# Fitting a minibinder to a DUF190 protein

How does a small protein grip a surface that is both greasy and charged? This site on a DUF190 domain-containing protein from Thermoplasmata mixes leucine, isoleucine and proline with acidic and basic residues, across helix, strand and loop. A partner has to shield the hydrocarbon from water without leaving charges buried and unpaired.

The target sequence: MEIDEKALCLKIYVGESDHYDGIPAYKAVVHLLRECGIWGATVTRGIYGFGKRSKLHAASPLRLSEDLPIMIEAIDSEKKILEVIPRVSEMVKGGLITVNDVKVMRHIG

The starting minibinder, 79 residues long: MDYERLYKVVRRAAGKSYVEDIQPYKARDGNLYVMVRLADDTDMTVEEAARELKREFLAAGAKRVDTHPIRRSVIFWIQ

Structure prediction before any mutation:
Amino acid sequence: MEIDEKALCLKIYVGESDHYDGIPAYKAVVHLLRECGIWGATVTRGIYGFGKRSKLHAASPLRLSEDLPIMIEAIDSEKKILEVIPRVSEMVKGGLITVNDVKVMRHIG
Amino acid sequence: MDYERLYKVVRRAAGKSYVEDIQPYKARDGNLYVMVRLADDTDMTVEEAARELKREFLAAGAKRVDTHPIRRSVIFWIQ
């Protein structure tokens, strides 16, 4: 298995409380990416942020909100990333999906 | 949404000289996603292809078509 030096980085932003098919949307996305053979994915939980129509969301001892922003990052070949975008888009209604170029210097697996 | 008319656009696009590959995906919510990859030997830019095919999808009855060019591909989000 190999990743191109010029891969695509896919980032998917959802709320922690978003769901797809009865499970958290971020878990559904990770399961899909793994099923599609994406090399790997990382989930990051934001500690503070807001969306277009939402209240400010924060993780803190003061607990202002528990619907924290989640970002899922996956890097793989152009072909694989472009193929999964429609499937991911269906799962993350109202979420943000971005794609950018990345240069993979070395795949240390 | 009139999928027959929209799929006719997809089939016609598959025969265009600037299209190397085209893959429709019908989502469970009824939206149609179409990924188009441009042929390596075309003078057509991805931006030109996006504009041309968007017009064709709209003429076929799509209410909204968003286009997302990425390198030599375009993803159409059709509602």

All structures and outcomes here are computed predictions, and none has been measured. Each step ranks a variant of the binder against the parent sequence, meaning the best design so far. Changes carry forward only when the variant ranks higher.

## 1. Ser73→Lys

Ser73, on the binder's fourth strand, only grazes target Glu78 and Leu82. Is the lysine variant a weaker or stronger partner?

Prediction: Weaker, it appears.

No reliable bound arrangement emerges. A long, charged side chain may be hard to accommodate where serine fits.

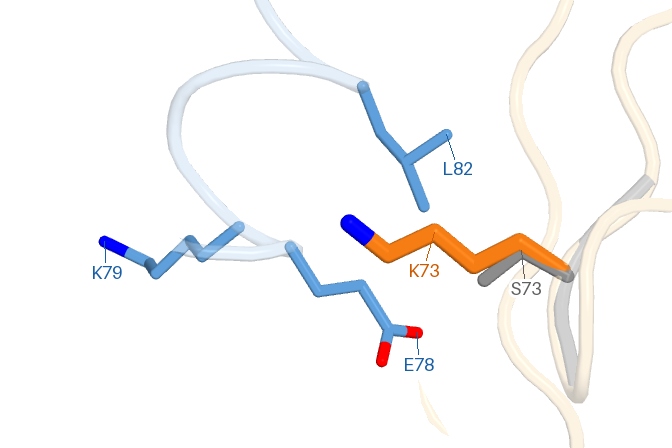
Ser73→Lys overlaid on the parent pose, with the old side chain gray, the new one orange, and target Glu78, Lys79 and Leu82 blue. Here and below, any dashes link polar atoms that lie close in one sampled model; the description keeps to bonds found in a majority of the models.

## 2. Tyr33→Ile

Tyr33, on the binder's second strand, rests against target Pro86 and Ser89. True or false: the isoleucine variant would outperform the parent sequence?

Prediction: False, the two would roughly tie.

Ile33 keeps only the proline contact, while binder Arg28 and Trp77 gain packing against target Tyr20 and Ile85, respectively. These gains may offset the loss.

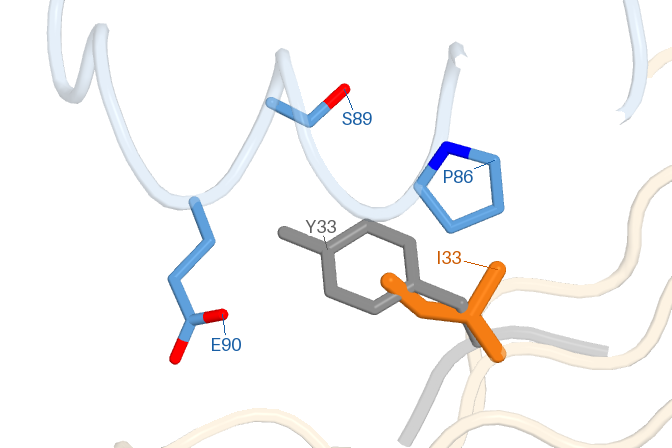
Tyr33→Ile beside target Pro86, Ser89 and Glu90.

## 3. Asp29→Glu

Asp29, in a binder loop, forms a salt bridge with target Lys93. How does a longer acid affect the bound state?

Prediction: It is essentially unaltered.

Glu29 loses the bridge and merely brushes target Glu90 and Lys93. The ion pair probably contributes little, as is common when water competes for both charges.

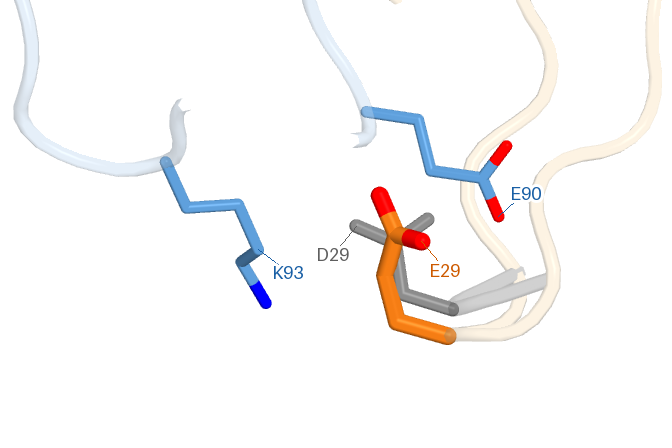
Asp29→Glu near target Glu90 and Lys93.

## 4. Ile70→Met

Ile70, on the binder's third strand, leans on target Leu82. Does methionine make a weaker or stronger partner?

Prediction: A weaker one.

The variant cannot be placed on the target with confidence. Both residues are nonpolar, so shape is the likely issue: methionine is longer and more flexible than branched isoleucine.

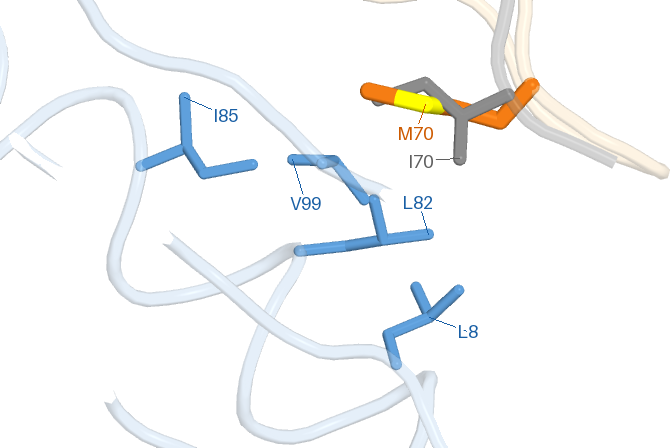
Ile70→Met overlaid on the parent pose, among target Leu8, Leu82, Ile85 and Val99.

## 5. Ile70→Asp

The same isoleucine, next to target Leu82, now becomes an acid. True or false: this variant would bind better than the parent sequence?

Prediction: False, it would underperform.

There is no convincing complex to inspect. Stripping water from a carboxylate to set it against leucine is presumably costly.

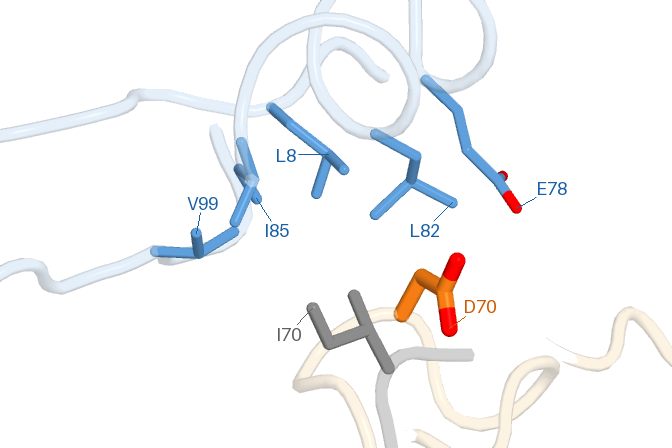
Ile70→Asp overlaid on the parent pose, with target Leu8, Glu78, Leu82, Ile85 and Val99.

## 6. Lys26→Arg, Arg28→Ala and Met35→Ser

Binder strand residues Lys26 and Met35 make no steady target contact. Loop residue Arg28 hydrogen-bonds to target Tyr20, pairs with Asp21, and meets Glu90 through packing and a backbone hydrogen bond. What do these changes do to the bound state?

Prediction: They destabilise it.

The binder's position becomes uncertain. Losing arginine's interactions is a plausible cause, but the three effects cannot be separated.

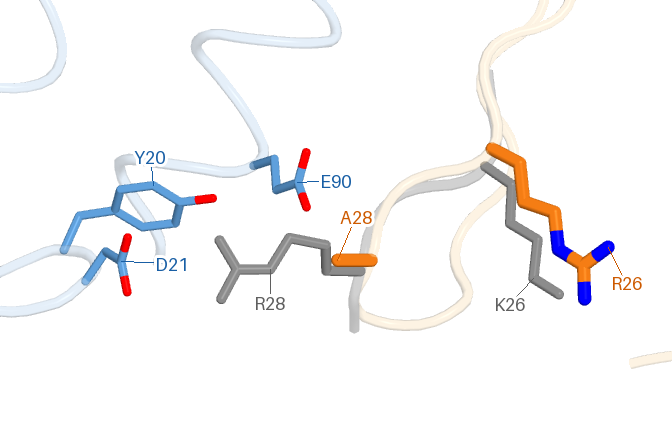
Arg28→Ala and Lys26→Arg, with target Tyr20, Asp21 and Glu90.

## 7. Arg28→Phe

Here only binder Arg28 changes, the partner of target Tyr20, Asp21 and Glu90. Is the phenylalanine variant weaker or stronger?

Prediction: Weaker, it seems.

No dependable pose results. Phenylalanine supplies bulk but neither charge nor a side-chain hydrogen bond donor, suggesting that size alone is insufficient here.

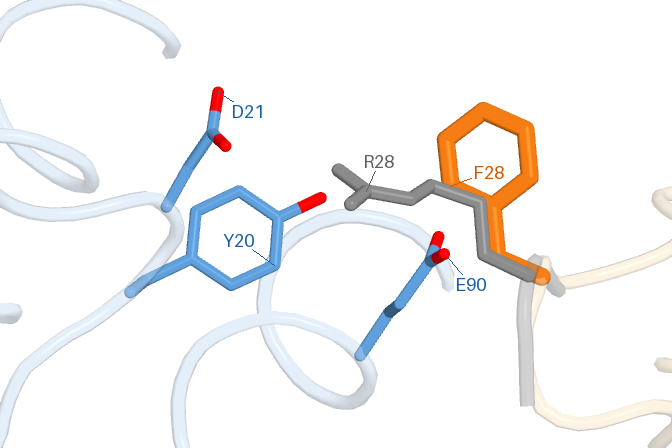
Arg28→Phe beside target Tyr20, Asp21 and Glu90.

## 8. Arg28→Lys

Lysine is another positively charged residue to set against target Tyr20, Asp21 and Glu90. True or false: it would outperform the arginine that contacts them?

Prediction: False, they would be about level.

Lys28 retains the salt bridge to target Asp21 and both Glu90 interactions, but drops the Tyr20 hydrogen bond. The charge seems to matter more than that bond.

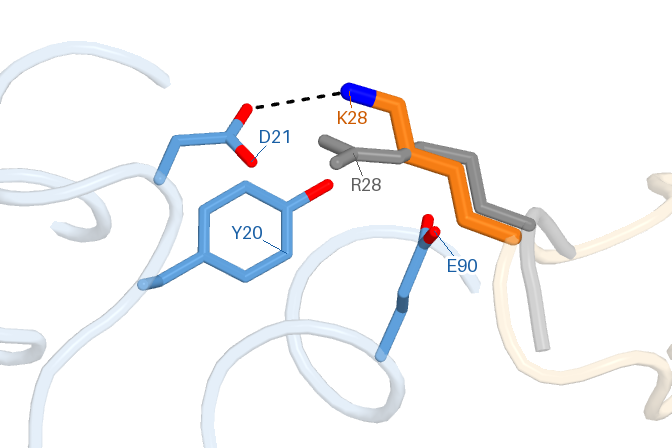
Arg28→Lys with target Tyr20, Asp21 and Glu90.

## 9. Arg71→Asn

From another binder loop, Arg71 hydrogen-bonds to the target backbone at Lys6 and Ala7, lies against Leu8 and Glu78, and forms salt bridges with Glu78 and Asp101. How does asparagine affect the bound state?

Prediction: The bound state is destabilised.

The model finds no clear placement. Short, neutral asparagine probably cannot span this network, and it has no charge to offer the acids.

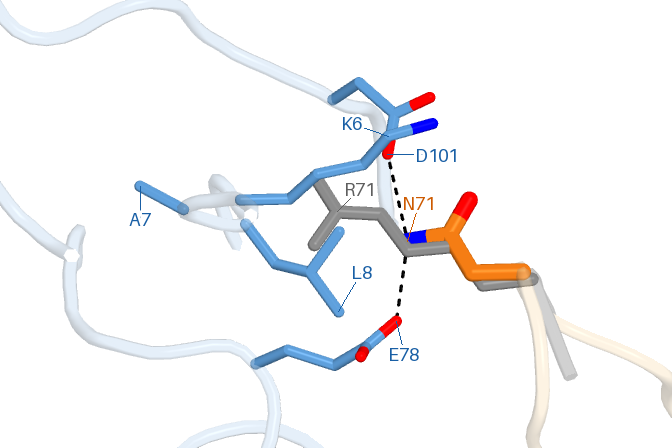
Arg71→Asn among target Lys6, Ala7, Leu8, Glu78 and Asp101.

## 10. Arg28→Lys, Asp29→Glu and Arg71→Glu

All three binder residues form salt bridges: Arg28 with target Asp21, Asp29 with target Lys93, and Arg71 with target Glu78 and Asp101. Is the combined variant a weaker or stronger partner?

Prediction: Apparently weaker.

Its contacts cannot be reliably assigned. The first two changes are each tolerated alone, so suspicion falls on Glu71, which would bring negative charge toward the target's acids.

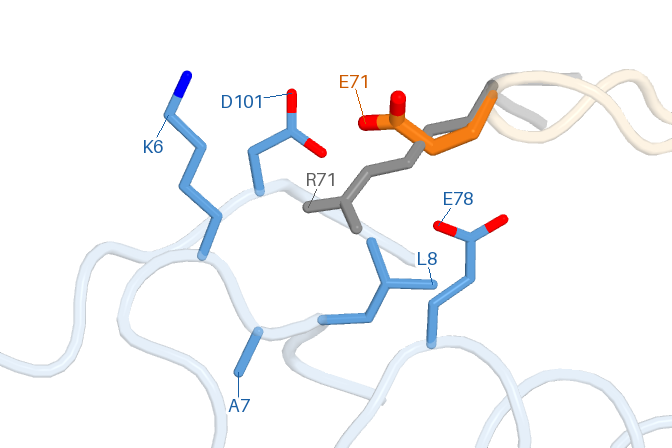
Arg71→Glu overlaid on the parent pose, with target Lys6, Ala7, Leu8, Glu78 and Asp101.

## 11. Asp29→Gln

This change removes the binder charge that pairs with target Lys93. True or false: the variant would beat the parent sequence?

Prediction: False, it would roughly match it.

Gln29 just skims target Glu90 and Lys93. As in step 3, the salt bridge looks dispensable.

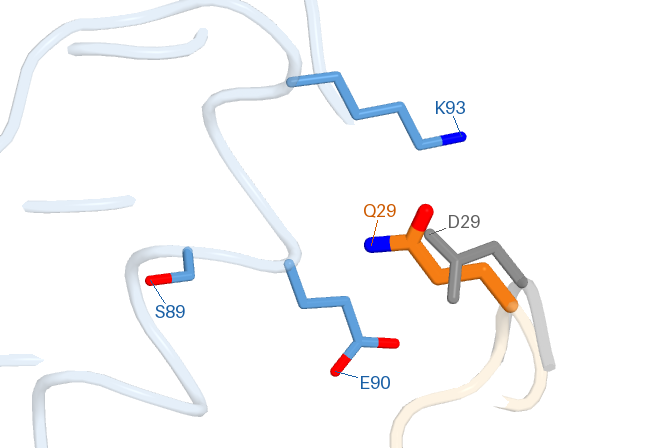
Asp29→Gln near target Ser89, Glu90 and Lys93.

## 12. Met35→Leu

Met35, on the binder's second strand, has no consistent contact with the target. What is leucine's impact on the bound state?

Prediction: The bound state is stabilised.

Leu35 settles against Leu82 and Glu83 on the target helix. Its branched, less flexible side chain probably fits this surface more steadily. The variant becomes the parent sequence.

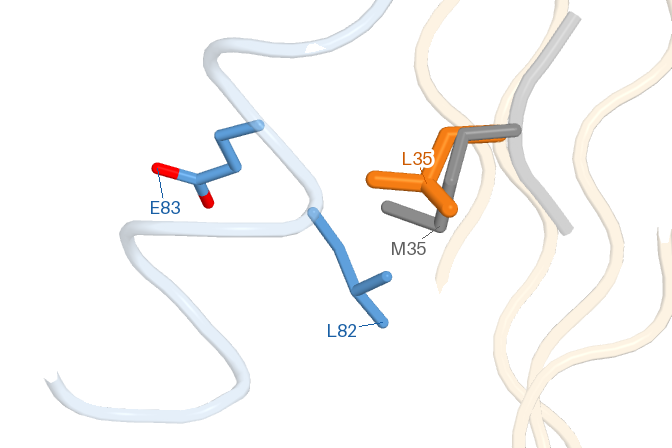
Met35→Leu beside target Leu82 and Glu83.

## 13. His68→Phe

His68, on the binder's third strand, also lacks a lasting target contact. Does phenylalanine make a weaker or stronger partner?

Prediction: Stronger, it appears.

Phe68 makes no steady contact either, although binder Ile70 now reaches target Val99. The effect may be indirect, and the contacts do not fully explain it. Phe68 joins Leu35 in the parent sequence.

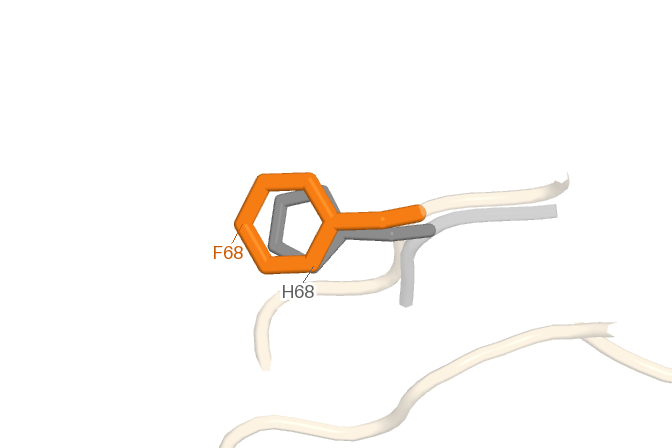
His68→Phe, with no target residue close enough to draw.

## 14. Tyr25→Gln

Tyr25, on the binder's first strand, lies across target Pro86 and Arg87 and hydrogen-bonds to Glu90. True or false: glutamine would improve on it?

Prediction: False, it would fall short.

Gln25 keeps only the Arg87 contact, and binder Tyr33 loses target Ser89. Binder Phe68, Ile75 and Trp77 pick up target Val99, Pro86 and Ile85, respectively, but this apparently cannot replace tyrosine's broad ring and hydroxyl.

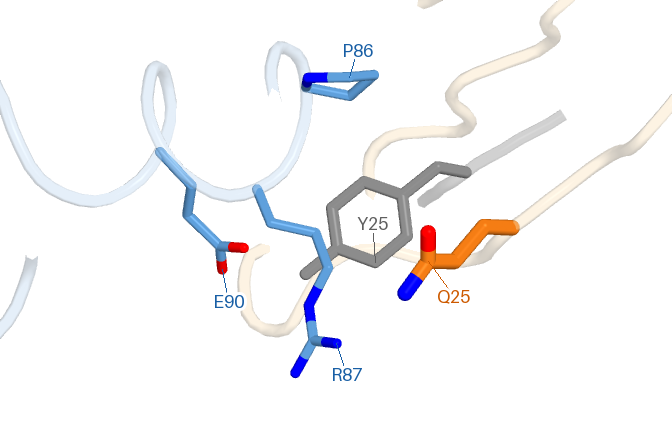
Tyr25→Gln with target Pro86, Arg87 and Glu90.

## 15. Arg28→Lys

In the updated parent sequence, Arg28 still engages target Tyr20, Asp21 and Glu90. How does lysine affect the bound state in this setting?

Prediction: It is much the same.

Lys28 again gives up target Tyr20 while keeping the Asp21 bridge and the backbone hydrogen bond to Glu90, against which it also packs. Either positive residue seems adequate, and arginine stays.

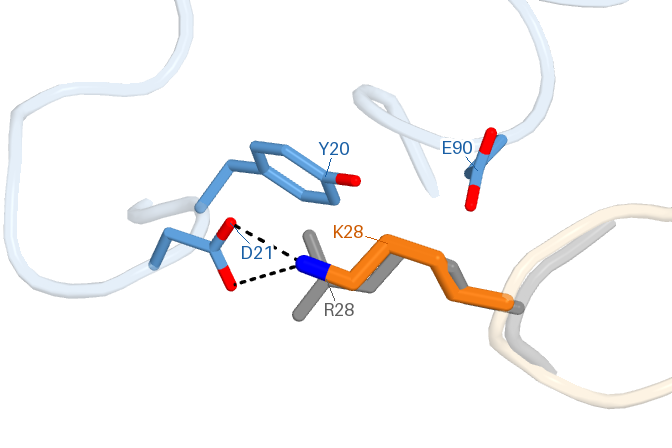
Arg28→Lys beside target Tyr20, Asp21 and Glu90.

## 16. Leu35→Ile, Ile70→Ala and Ile75→Ala

Binder Leu35 touches target Leu82 and Glu83, Ile70 touches target Leu82 and Val99, and fourth-strand Ile75 touches target Ile85. Is the triple variant a weaker or stronger partner?

Prediction: Far weaker.

No trustworthy complex emerges. The alanines likely leave gaps in the nonpolar interface, while isoleucine shifts the branch point at position 35. No single change can be assigned the loss.

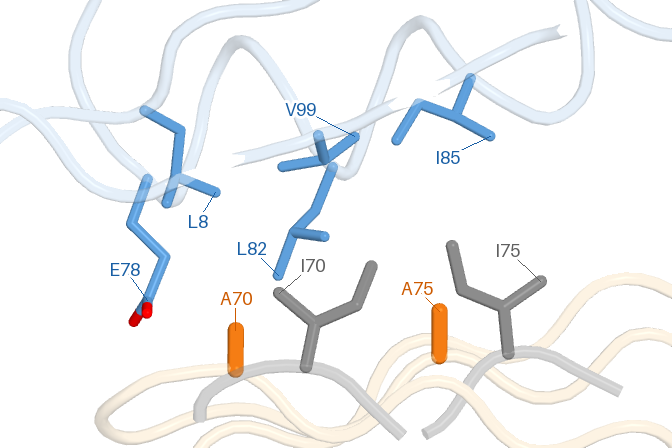
Ile70→Ala and Ile75→Ala, with target Leu8, Glu78, Leu82, Ile85 and Val99.

## 17. Leu35→Ile, Arg71→Pro and Ile75→His

Binder Leu35 and Ile75 cover target Leu82, Glu83 and Ile85, while Arg71 engages target Lys6, Ala7, Leu8, Glu78 and Asp101. True or false: replacing all three would improve binding?

Prediction: False, the variant would do far worse.

Its placement is unresolved. Proline cannot make arginine's salt bridges and constrains the loop, while histidine brings polarity to a greasy contact. Any of the three changes may contribute.

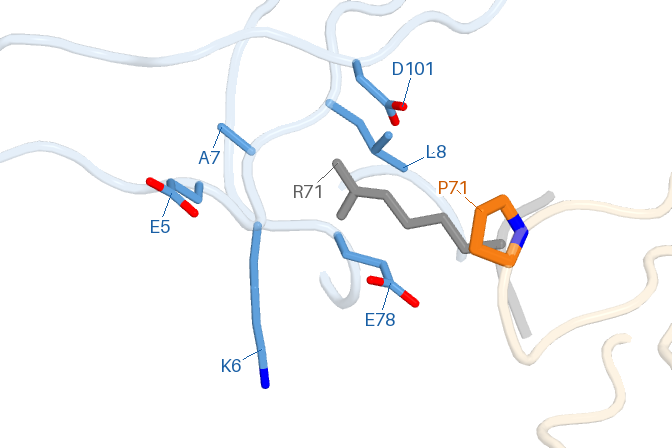
Arg71→Pro overlaid on the parent pose, with target Glu5, Lys6, Ala7, Leu8, Glu78 and Asp101.

## 18. Gln23→Leu, Tyr33→Ser and Ile70→Val

On the binder, first-strand Gln23 hydrogen-bonds to target Glu83, Tyr33 touches target Pro86 and Ser89, and Ile70 meets target Leu82 and Val99. What happens to the bound state?

Prediction: It is stabilised.

Leu23 packs against target Glu83, Ser33 keeps Pro86, and Val70 keeps Leu82. Binder Phe68 now meets target Val99, and Trp77 gains target Ile85 and Pro86, while Asp29 loses target Lys93. Smaller side chains may let the aromatic rings settle closer, though the credit belongs to the set. All three changes enter the parent sequence.

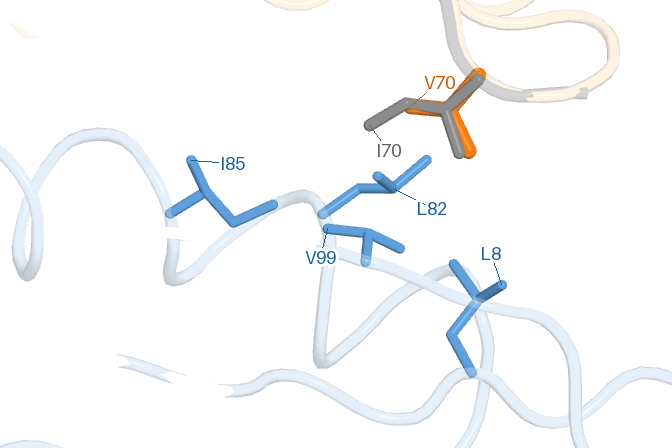
Ile70→Val among target Leu8, Leu82, Ile85 and Val99.

## 19. Ala27→Ile

Ala27, on the binder's first strand, sits against target Glu90. Is the isoleucine variant a weaker or stronger partner?

Prediction: Much weaker, it appears.

Ile27 still touches Glu90, so the contacts leave the drop unexplained. Extra bulk may strain the fit where binder Tyr25 and Arg28 also meet that glutamate. Alanine stays.

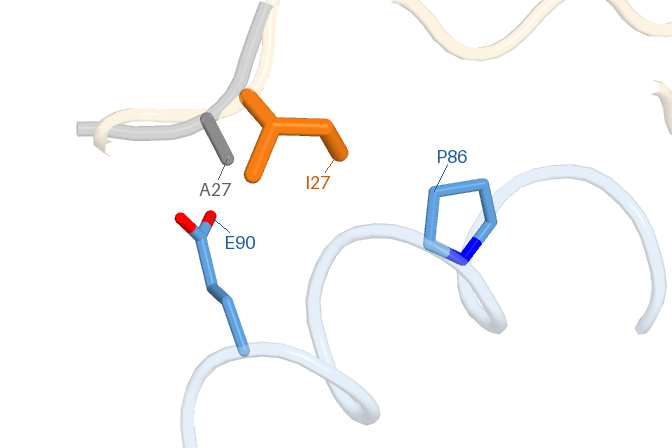
Ala27→Ile beside target Pro86 and Glu90.

## What this target wants from a binder

The best design comes from step 18 and carries Gln23→Leu, Tyr33→Ser, Met35→Leu, His68→Phe and Ile70→Val. It ranks far above the start, with a confidently predicted interface.

Its sequence: MDYERLYKVVRRAAGKSYVEDILPYKARDGNLSVLVRLADDTDMTVEEAARELKREFLAAGAKRVDTFPVRRSVIFWIQ

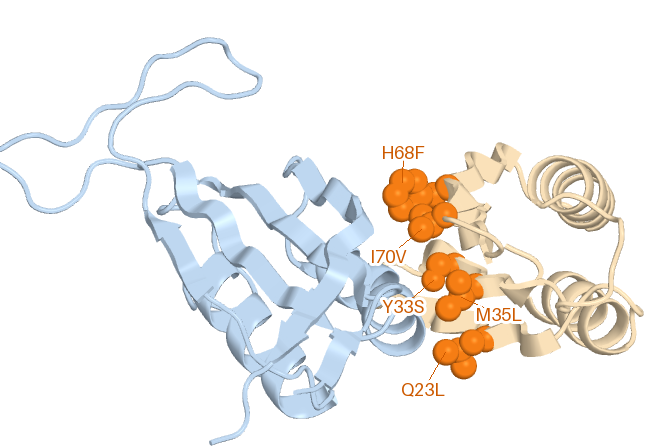
The final complex, with the target pale blue, the binder pale orange, and side chains that differ from the start as orange spheres.

The predictions favor a largely nonpolar binder sheet laid against the target helix. Binder Leu23, Leu35, Val70 and Ile75 cover target Leu82, Glu83, Ile85 and Pro86. Aromatic rings extend that surface, with Phe68 on target Val99 and Trp77 on target Ile85, Pro86 and Ser89. Single changes support leucine at 35, phenylalanine at 68 and tyrosine at 25, whereas Leu23, Ser33 and Val70 are supported only as a group.

In the binder's loops, the predictions favor positive charges facing target acids: arginine or lysine at 28 for Asp21, and arginine at 71 for Glu78, Asp101 and the nearby target backbone. Binder positions 29 and 33 are more forgiving.

The predicted liabilities are losing either positive charge, replacing Tyr25 with glutamine, and putting methionine or aspartate at 70, where a compact, branched hydrocarbon seems to fit best. Binder positions 27 and 73 look best left small, since alanine outranks isoleucine at the first and serine outranks lysine at the second.